# Variants of a minibinder against an Actinomycetota peroxiredoxin

Target, a thioredoxin-dependent peroxiredoxin: MPELQVGDLAPEFSLIGTGGRPYRVREFAGNPIVLAFYPDDFSPVCTTQLRAYSASIDDFTQLGAVMLGISPQSLVSHESFTERLGIRFPLLCDEDRSVARNYGVLGPLGFYRRSVFVLDRGQRISYCHVSRAGLTFRSSDELLRAVQEAIDGSVDGPPRRG

Starting binder: HYSGEFMRDFMPLFRQFLKAIISGDEKDRRELKRQLRELLKKYPEYSRAQVVELFRQYLKPFI

The predicted pose of the binder on its target:
Amino acid sequence: MPELQVGDLAPEFSLIGTGGRPYRVREFAGNPIVLAFYPDDFSPVCTTQLRAYSASIDDFTQLGAVMLGISPQSLVSHESFTERLGIRFPLLCDEDRSVARNYGVLGPLGFYRRSVFVLDRGQRISYCHVSRAGLTFRSSDELLRAVQEAIDGSVDGPPRRG
Amino acid sequence: HYSGEFMRDFMPLFRQFLKAIISGDEKDRRELKRQLRELLKKYPEYSRAQVVELFRQYLKPFI
């Protein structure tokens, strides 16, 4: 599939997540959404990434944003990863990689490229970053700015300063 | 459990995997698939899933 672009409607999905419940992306319509696709539970960069986002989770929720992590590992793996790291947002199980495929973040042999999408309140992509090698991750500060821009961008009009 | 002969054939394939990841080029992905097919033919005792899992294990410290 061609890669998604800013302005596109985010592809729909329903995935089981930590806590054993299904998560439908459309259930969060009306809120900005941060989707963090990460390649592997317990790998070093993913561990650092998800800890950093958990440390900032209150800043995201204060803006009304929902954070969801997505990777191809099992519910058992995600539950263990959450418990050991103290992750403060759901981790969703994309075991067949269909969601990553629809978002255009799959690499060779099903390699899950580290990627982040921010969806505005209308479920349109307002920011995306798809890495090739995934050696680094986008900072919480960058994502918080992207969330703020998603909120501001949902109001058509001239640029504002205050 | 993987033999020394298998690992000697696997390592160039893993380097091709890294090349395909980094380049993002379709030709590198096709070459990776071709080489994986040849490896699996040479070592029919291993499944594609087992070899892909080995790729994951070798990649994991870097991601």
């Amino acid at each position: 599939m061609p890669e998604l672009q800013v302005g596109d409607l985010a592809p729909e999905f329903s995935l089981i997540g930590t806590g054993g419940r299904p998560y439908r992306v459309r259930e969060f319509a009306g809120n900005p959404i941060v989707l963090a696709f990460y390649p592997d539970d317990f790998s070093p960069v993913c561990t650092t990434q998800l800890r950093a986002y958990s440390a900032s989770i209150d800043d995201f929720t204060q803006l009304g944003a929902v954070m969801l992590g997505i990777s191809p590992q099992s519910l058992v793996s995600h539950e263990s990863f959450t418990e050991r790291l103290g992750i403060r947002f759901p981790l969703l199980c994309d075991e067949d990689r269909s969601v990553a495929r629809n978002y255009g973040v799959l690499g060779p042999l099903g390699f899950y490229r580290r990627s982040v999408f921010v969806l505005d309140r209308g479920q349109r992509i307002s920011y995306c970053h798809v890495s090739r090698a995934g050696l680094t991750f986008r900072s919480s500060d960058e994502l918080l700015r992207a969330v703020q821009e998603a909120i501001d961008g949902s109001v058509d009009g001239p640029p504002r300063r205050g | 459990h993987y033999s020394g002969e298998f690992m000697r054939d696997f390592m160039p394939l893993f380097r091709q995997f890294l090349k395909a990841i980094i380049s993002g080029d379709e030709k590198d992905r096709r070459e990776l698939k071709r080489q994986l097919r040849e490896l699996l033919k040479k070592y029919p005792e291993y499944s594609r899933a087992q070899v892909v899992e080995l790729f994951r294990q070798y990649l994991k410290p870097f991601i």

The site includes target residues Pro39 to Cys46, a hydrophobic patch formed by Pro108, Leu109 and Phe111, and nearby Tyr112, Arg113, Arg114 and Arg132. The binder meets it with three helices and its C-terminal tail.

All structures and binding effects are computed, not measured, and may be mistaken. Each trial modifies the best design so far, called the parent.

## Trial 1: Leu59Ile and Pro61Ile

Together, Leu59Ile and Pro61Ile are predicted to impair binding severely. In the parent, Leu59 rests on target Phe111 and Pro61 grazes target Pro44. The variant cannot be placed reliably on the target, so its contacts offer no explanation.

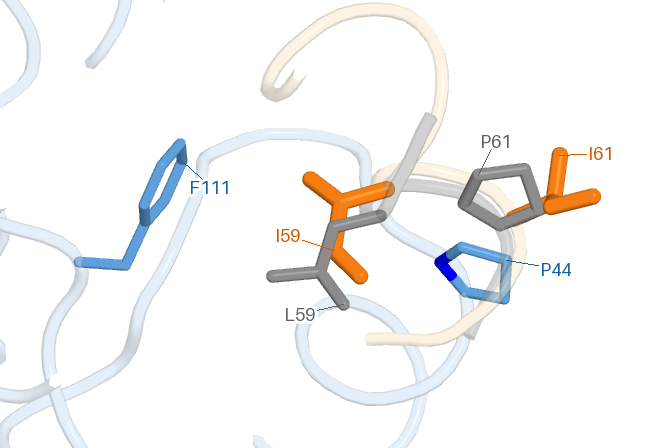
Leu59Ile and Pro61Ile with target Pro44 and Phe111; old side chains are gray, new ones orange and target residues blue. Throughout, dashed lines are the polar contacts of just the one model drawn; some don't hold up in repeat predictions, and the text doesn't count them.

## Trial 2: Lys60His

Adding Lys60His should make binding tighter. Lys60 lies against target Asp40, Phe42 and Ser43 and hydrogen-bonds to the Asp41 backbone. Histidine keeps the Phe42 and Ser43 packing and bonds to Asp40 instead, so a compact polar ring may suit this acidic loop better than a flexible chain. His60 is carried forward.

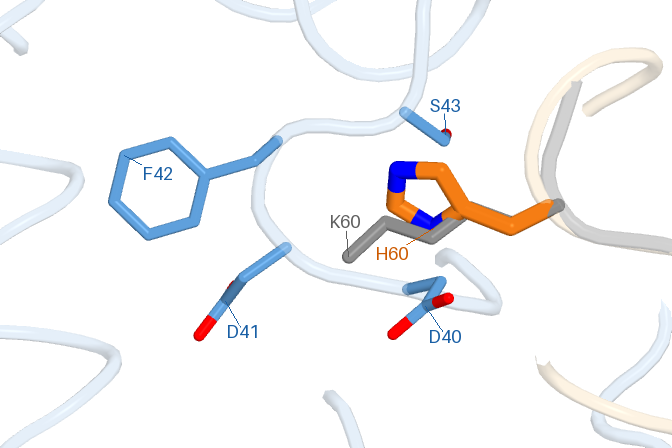
Lys60His with target Asp40, Asp41, Phe42 and Ser43.

## Trial 3: Ile21Tyr

Ile21Tyr shows no real departure from the parent in predicted affinity. Tyrosine gives up target Phe111 but hydrogen-bonds to the Tyr112 backbone, while binder Val52, Phe55 and Arg56 pick up Phe111. These changes may offset each other, and the parent stays.

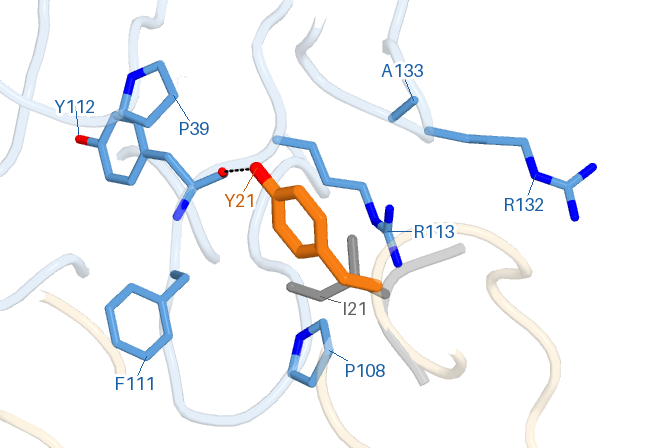
Ile21Tyr with target residues including Pro108, Phe111, Tyr112 and Arg113.

## Trial 4: Phe55Val

Computed affinity after Phe55Val stands about level with the parent's. Valine still reaches target Leu109, although binder Leu36 no longer does, so the aromatic ring seems dispensable. The replacement is not adopted.

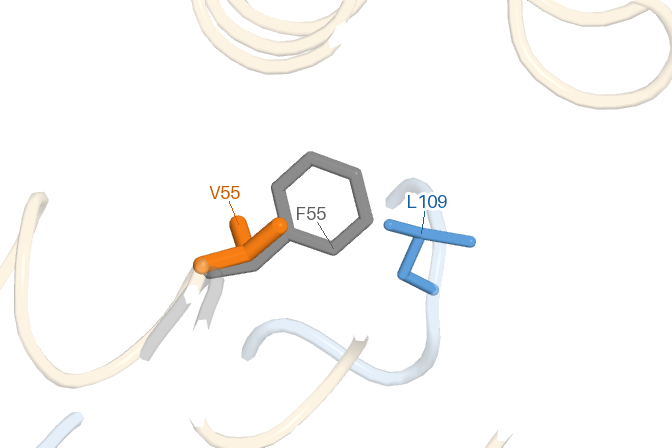
Phe55Val with target Leu109.

## Trial 5: Arg29Ile

By the model's reckoning, the Arg29Ile variant binds about as well as the parent. Either side chain lies against target Pro108, suggesting that this contact needs no positive charge. Arg29 stays.

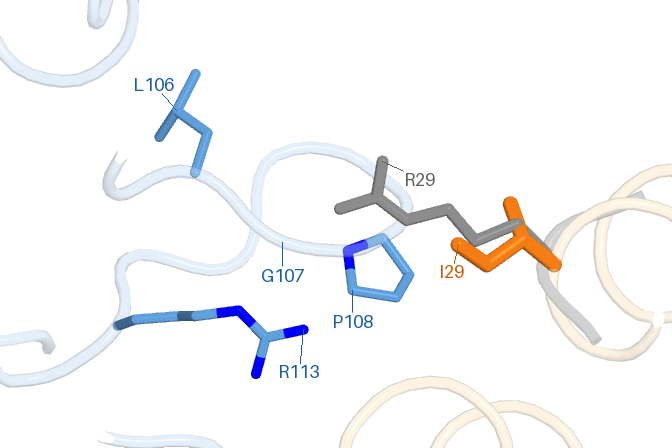
Arg29Ile with target Leu106, Gly107, Pro108 and Arg113.

## Trial 6: Lys33Glu and Phe55Val

Lys33Glu with Phe55Val yields a predicted gain in affinity. Lys33 has no lasting target contact, whereas Glu33 brushes Leu109. Binder Val55 keeps the contact with that leucine, Val52 joins it and Leu36 leaves; Ile22 loses its backbone bond to target Arg132.

Phe55Val alone is neutral in this parent, which points to Glu33 or the combination. Its charge might complement the site's arginines, but no salt bridge supports this. Both replacements are carried forward.

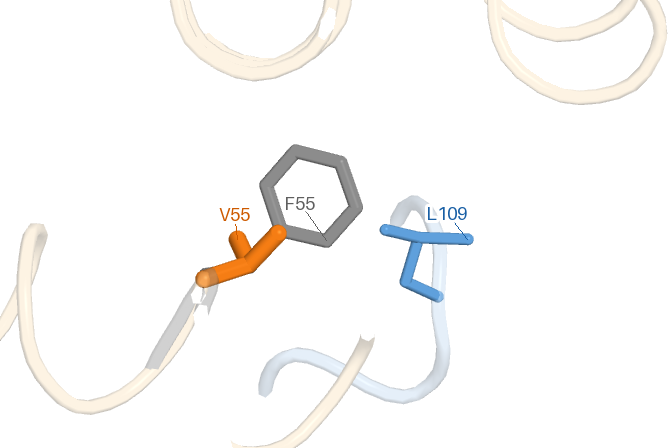
Phe55Val beside target Leu109.

## Trial 7: Phe17Glu and Leu32Ala

Introduced together, Phe17Glu and Leu32Ala greatly impair modelled binding. Phe17 spans target Pro108, Leu109 and Phe111; glutamate loses Pro108, as do binder Ala20 and Ile21. Ala32 still touches target Leu109. A charge on the hydrophobic patch and a smaller side chain beside it could both contribute.

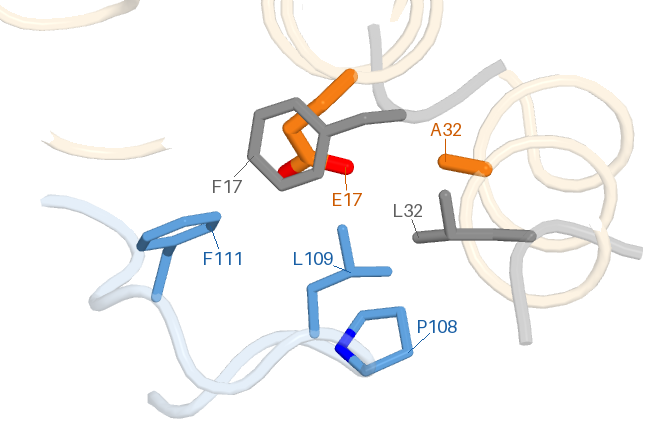
Phe17Glu and Leu32Ala with target Pro108, Leu109 and Phe111.

## Trial 8: Ser23Arg

Ser23Arg is expected to make binding much weaker. The backbone hydrogen bond from Ser23 to target Arg132 gives way to a glancing contact, perhaps because the arginines repel. Binder Gly24 bonds to Arg132 instead and Glu26 forms a salt bridge with target Arg113, but binder Ala20 and Leu32 leave the hydrophobic patch.

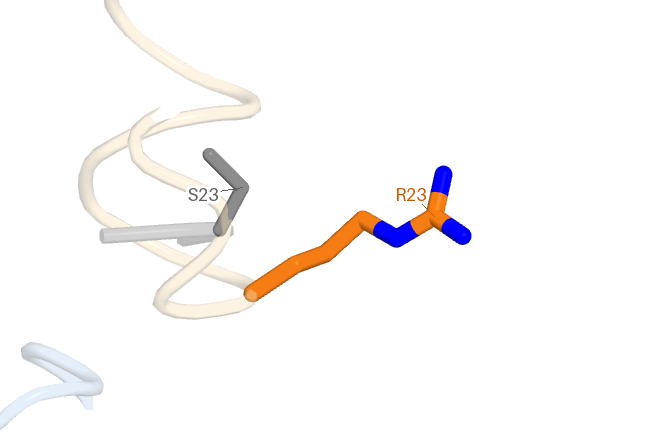
Ser23Arg, with the old binder overlaid on the new pose and no target residue near enough to draw.

## Trial 9: Leu32Ile and Pro61Tyr

Leu32Ile with Pro61Tyr brings a steep decline in predicted affinity. Ile32 reaches target Pro108 as well as Leu109, while binder Ala20 and Ile21 lose Pro108. Tyr61, like proline, only skims target Pro44. Branching at 32 may displace the first helix, or removing proline may alter the tail; this trial cannot separate them.

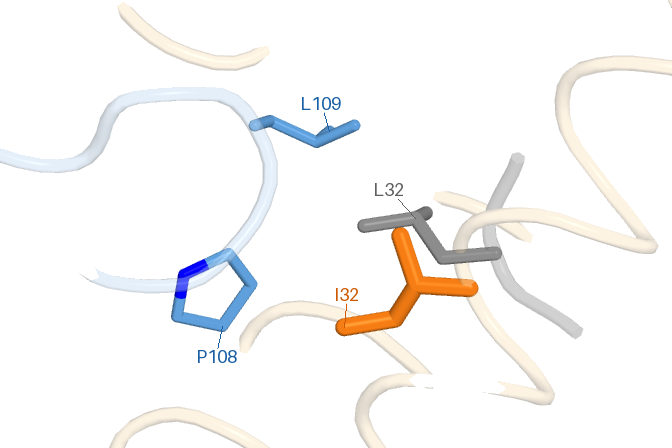
Leu32Ile with target Pro108 and Leu109.

## Trial 10: Leu32Phe

Modelled affinity after Leu32Phe stands far below the parent's. Phenylalanine still meets target Leu109, but binder Ala20 loses target Pro108, and the Ile21 backbone loses its bond to target Arg113. The larger ring plausibly unseats the first helix, so hydrophobicity alone appears insufficient here.

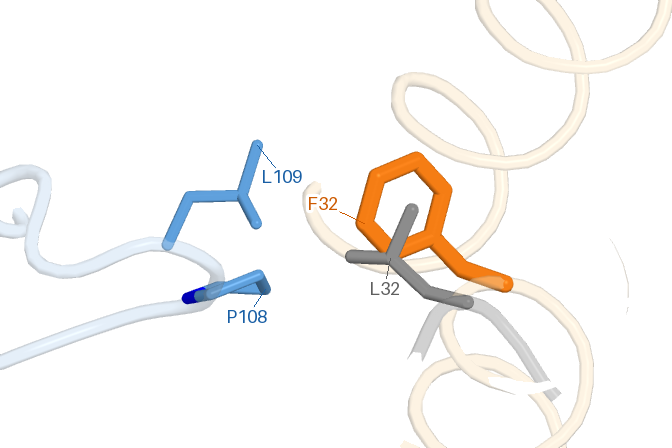
Leu32Phe with target Pro108 and Leu109.

## Trial 11: Val55Ile

The model rates Val55Ile about as good as the parent. Isoleucine only grazes target Leu109, and binder Val52 loses that contact, suggesting some slack in how the third helix meets this leucine. Val55 stays.

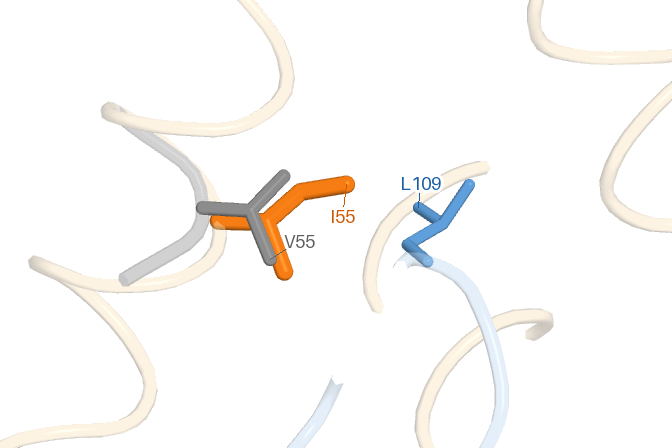
Val55Ile with target Leu109.

## Trial 12: Phe17Asn and Leu32Lys

Phe17Asn with Leu32Lys gives a large computed loss in affinity. Asn17 holds none of phenylalanine's contacts, while Lys32 lies against target Pro108 and Leu109. Binder Arg29, Glu33 and Leu36 move onto the patch as Ala20 and Ile21 leave Pro108. The polar replacements probably cover this surface poorly, though neither is isolated.

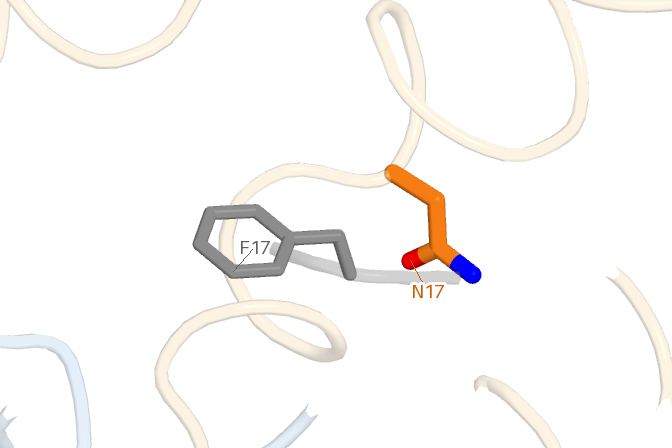
Phe17Asn, with the old binder overlaid on the new pose and no target residue near enough to draw.

## Trial 13: Ile21Tyr

Introduced into the current parent, Ile21Tyr is predicted to improve binding. Tyrosine again trades target Phe111 for a hydrogen bond to the Tyr112 backbone, retaining Pro108 and Arg113; binder Val55 loses target Leu109. The same replacement is neutral in trial 3, so its value seems to depend on Glu33, Val55 or both, in a way the contacts do not explain. Tyr21 is carried forward.

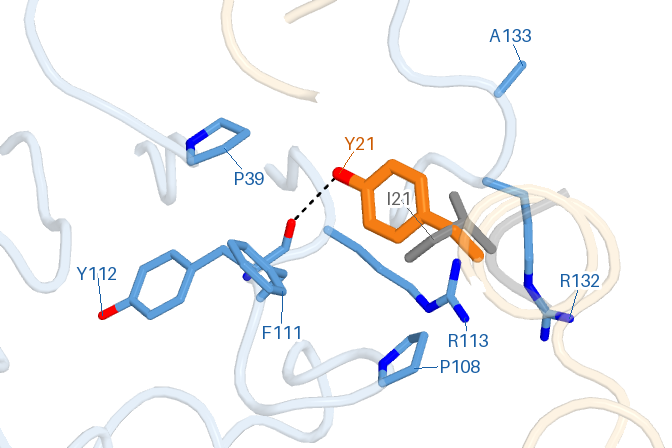
Ile21Tyr among target residues including Pro108, Phe111, Tyr112 and Arg113.

## Trial 14: Phe17Glu and Ile63Met

Adding Phe17Glu and Ile63Met should make binding far weaker. Binder positions 17, 20 and 21 all lose target Pro108, and Tyr21 shifts its hydrogen bonding from target Tyr112 to Arg114 and Gly134. Met63 gains target Asp40 and Phe111 but drops the backbone bond to Arg114. Glutamate is a suspect, given trial 7, but is not tested alone.

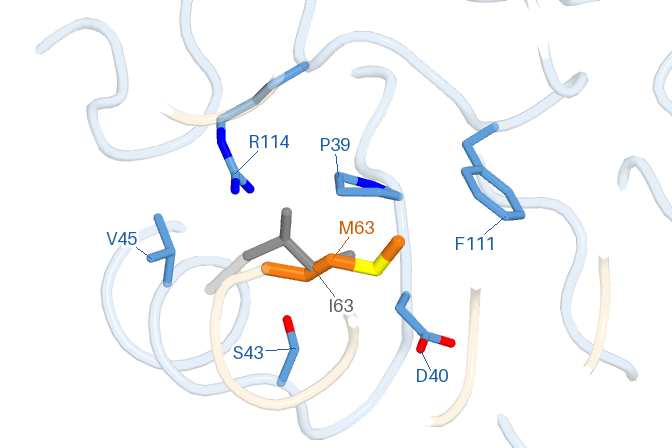
Ile63Met with target Pro39, Asp40, Ser43, Val45, Phe111 and Arg114.

## Trial 15: Phe17Gln

Phe17Gln marks a decline from the parent in predicted affinity. Glutamine keeps target Leu109 and hydrogen-bonds to the Pro108 backbone, but loses Phe111. The polar bond apparently cannot replace an aromatic ring lying across the whole patch.

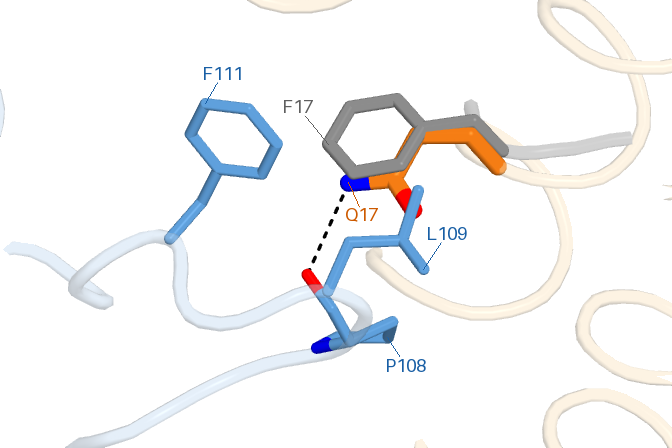
Phe17Gln with target Pro108, Leu109 and Phe111.

## Trial 16: Tyr21Gln and Arg56Leu

Computed affinity after Tyr21Gln and Arg56Leu stands below the parent's. Gln21 lacks the bond to target Tyr112, and Leu56 keeps arginine's packing but cannot form its salt bridge with target Asp40. Binder Leu59 and His60 also lose target Phe111 and Phe42, respectively. Either replacement could be responsible.

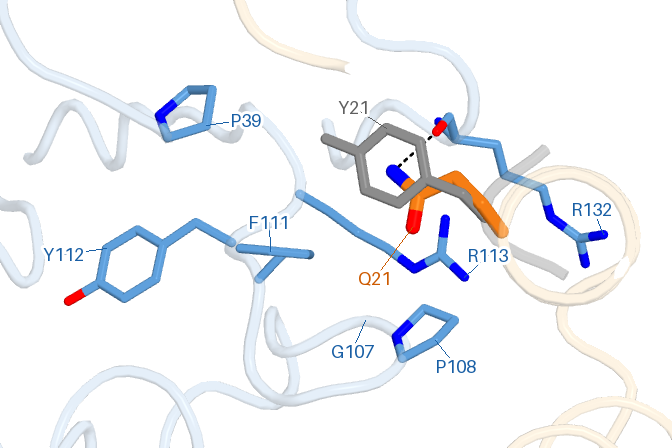
Tyr21Gln with target residues including Pro108, Tyr112 and Arg113.

## Trial 17: Glu33Asp

By the model's estimate, Glu33Asp roughly matches the parent. Both acids make only faint contact with target Leu109, so the shorter side chain seems to matter little. Glu33 stays.

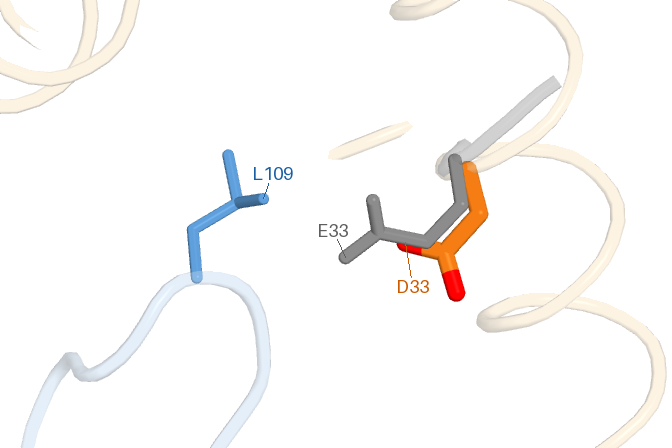
Glu33Asp with target Leu109.

## Trial 18: Ile63Val

Ile63Val produces essentially no change in predicted affinity. Valine still rests on target Pro39 and keeps backbone bonds to Ser43, Val45 and Cys46, losing the one to Arg114. Much of this attachment runs through the main chain, which may explain the tolerance. Ile63 stays.

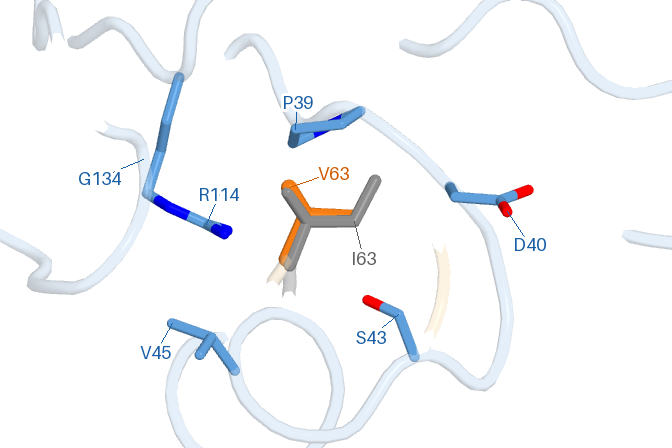
Ile63Val with target residues including Pro39, Ser43, Val45 and Arg114.

## The resulting design

The best design carries Ile21Tyr, Lys33Glu, Phe55Val and Lys60His. It is predicted to bind far better than the start, with a confidently modelled interface.

Final binder: HYSGEFMRDFMPLFRQFLKAYISGDEKDRRELERQLRELLKKYPEYSRAQVVELVRQYLHPFI

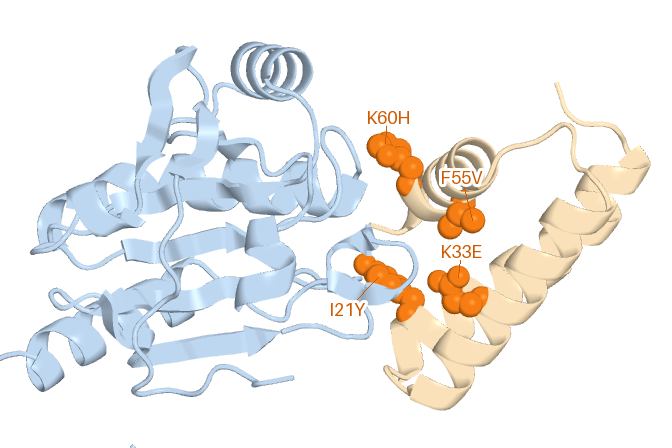
The whole complex, with the target pale blue, the binder pale orange and side chains that differ from the start as orange spheres.

## What this target wants from a binder

The predictions favor well-fitted hydrophobic cover over target Pro108, Leu109 and Phe111. Binder Phe17 spans this patch and Leu32 sits beside it, supported by Ala20, Val52, Val55 and Leu59. With Glu33 and Val55 present, tyrosine is preferred at 21, where it reaches the target's Tyr112 backbone.

Around target Asp40, they favor polar partners: histidine at binder position 60 and possibly the salt-bridging Arg56. Position 63 supplies backbone hydrogen bonds and accepts isoleucine or valine. Position 29 tolerates isoleucine, 33 either acid, and 55 several hydrophobic side chains.

The predictions disfavor polar residues at binder position 17, phenylalanine at 32 and arginine at 23. Other replacements of Leu32, and those of Pro61, fare poorly but appear only in pairs. Most large predicted losses break both Ala20's contact with target Pro108 and position 21's backbone bond to target Arg113, so changes that shift the first helix seem best avoided.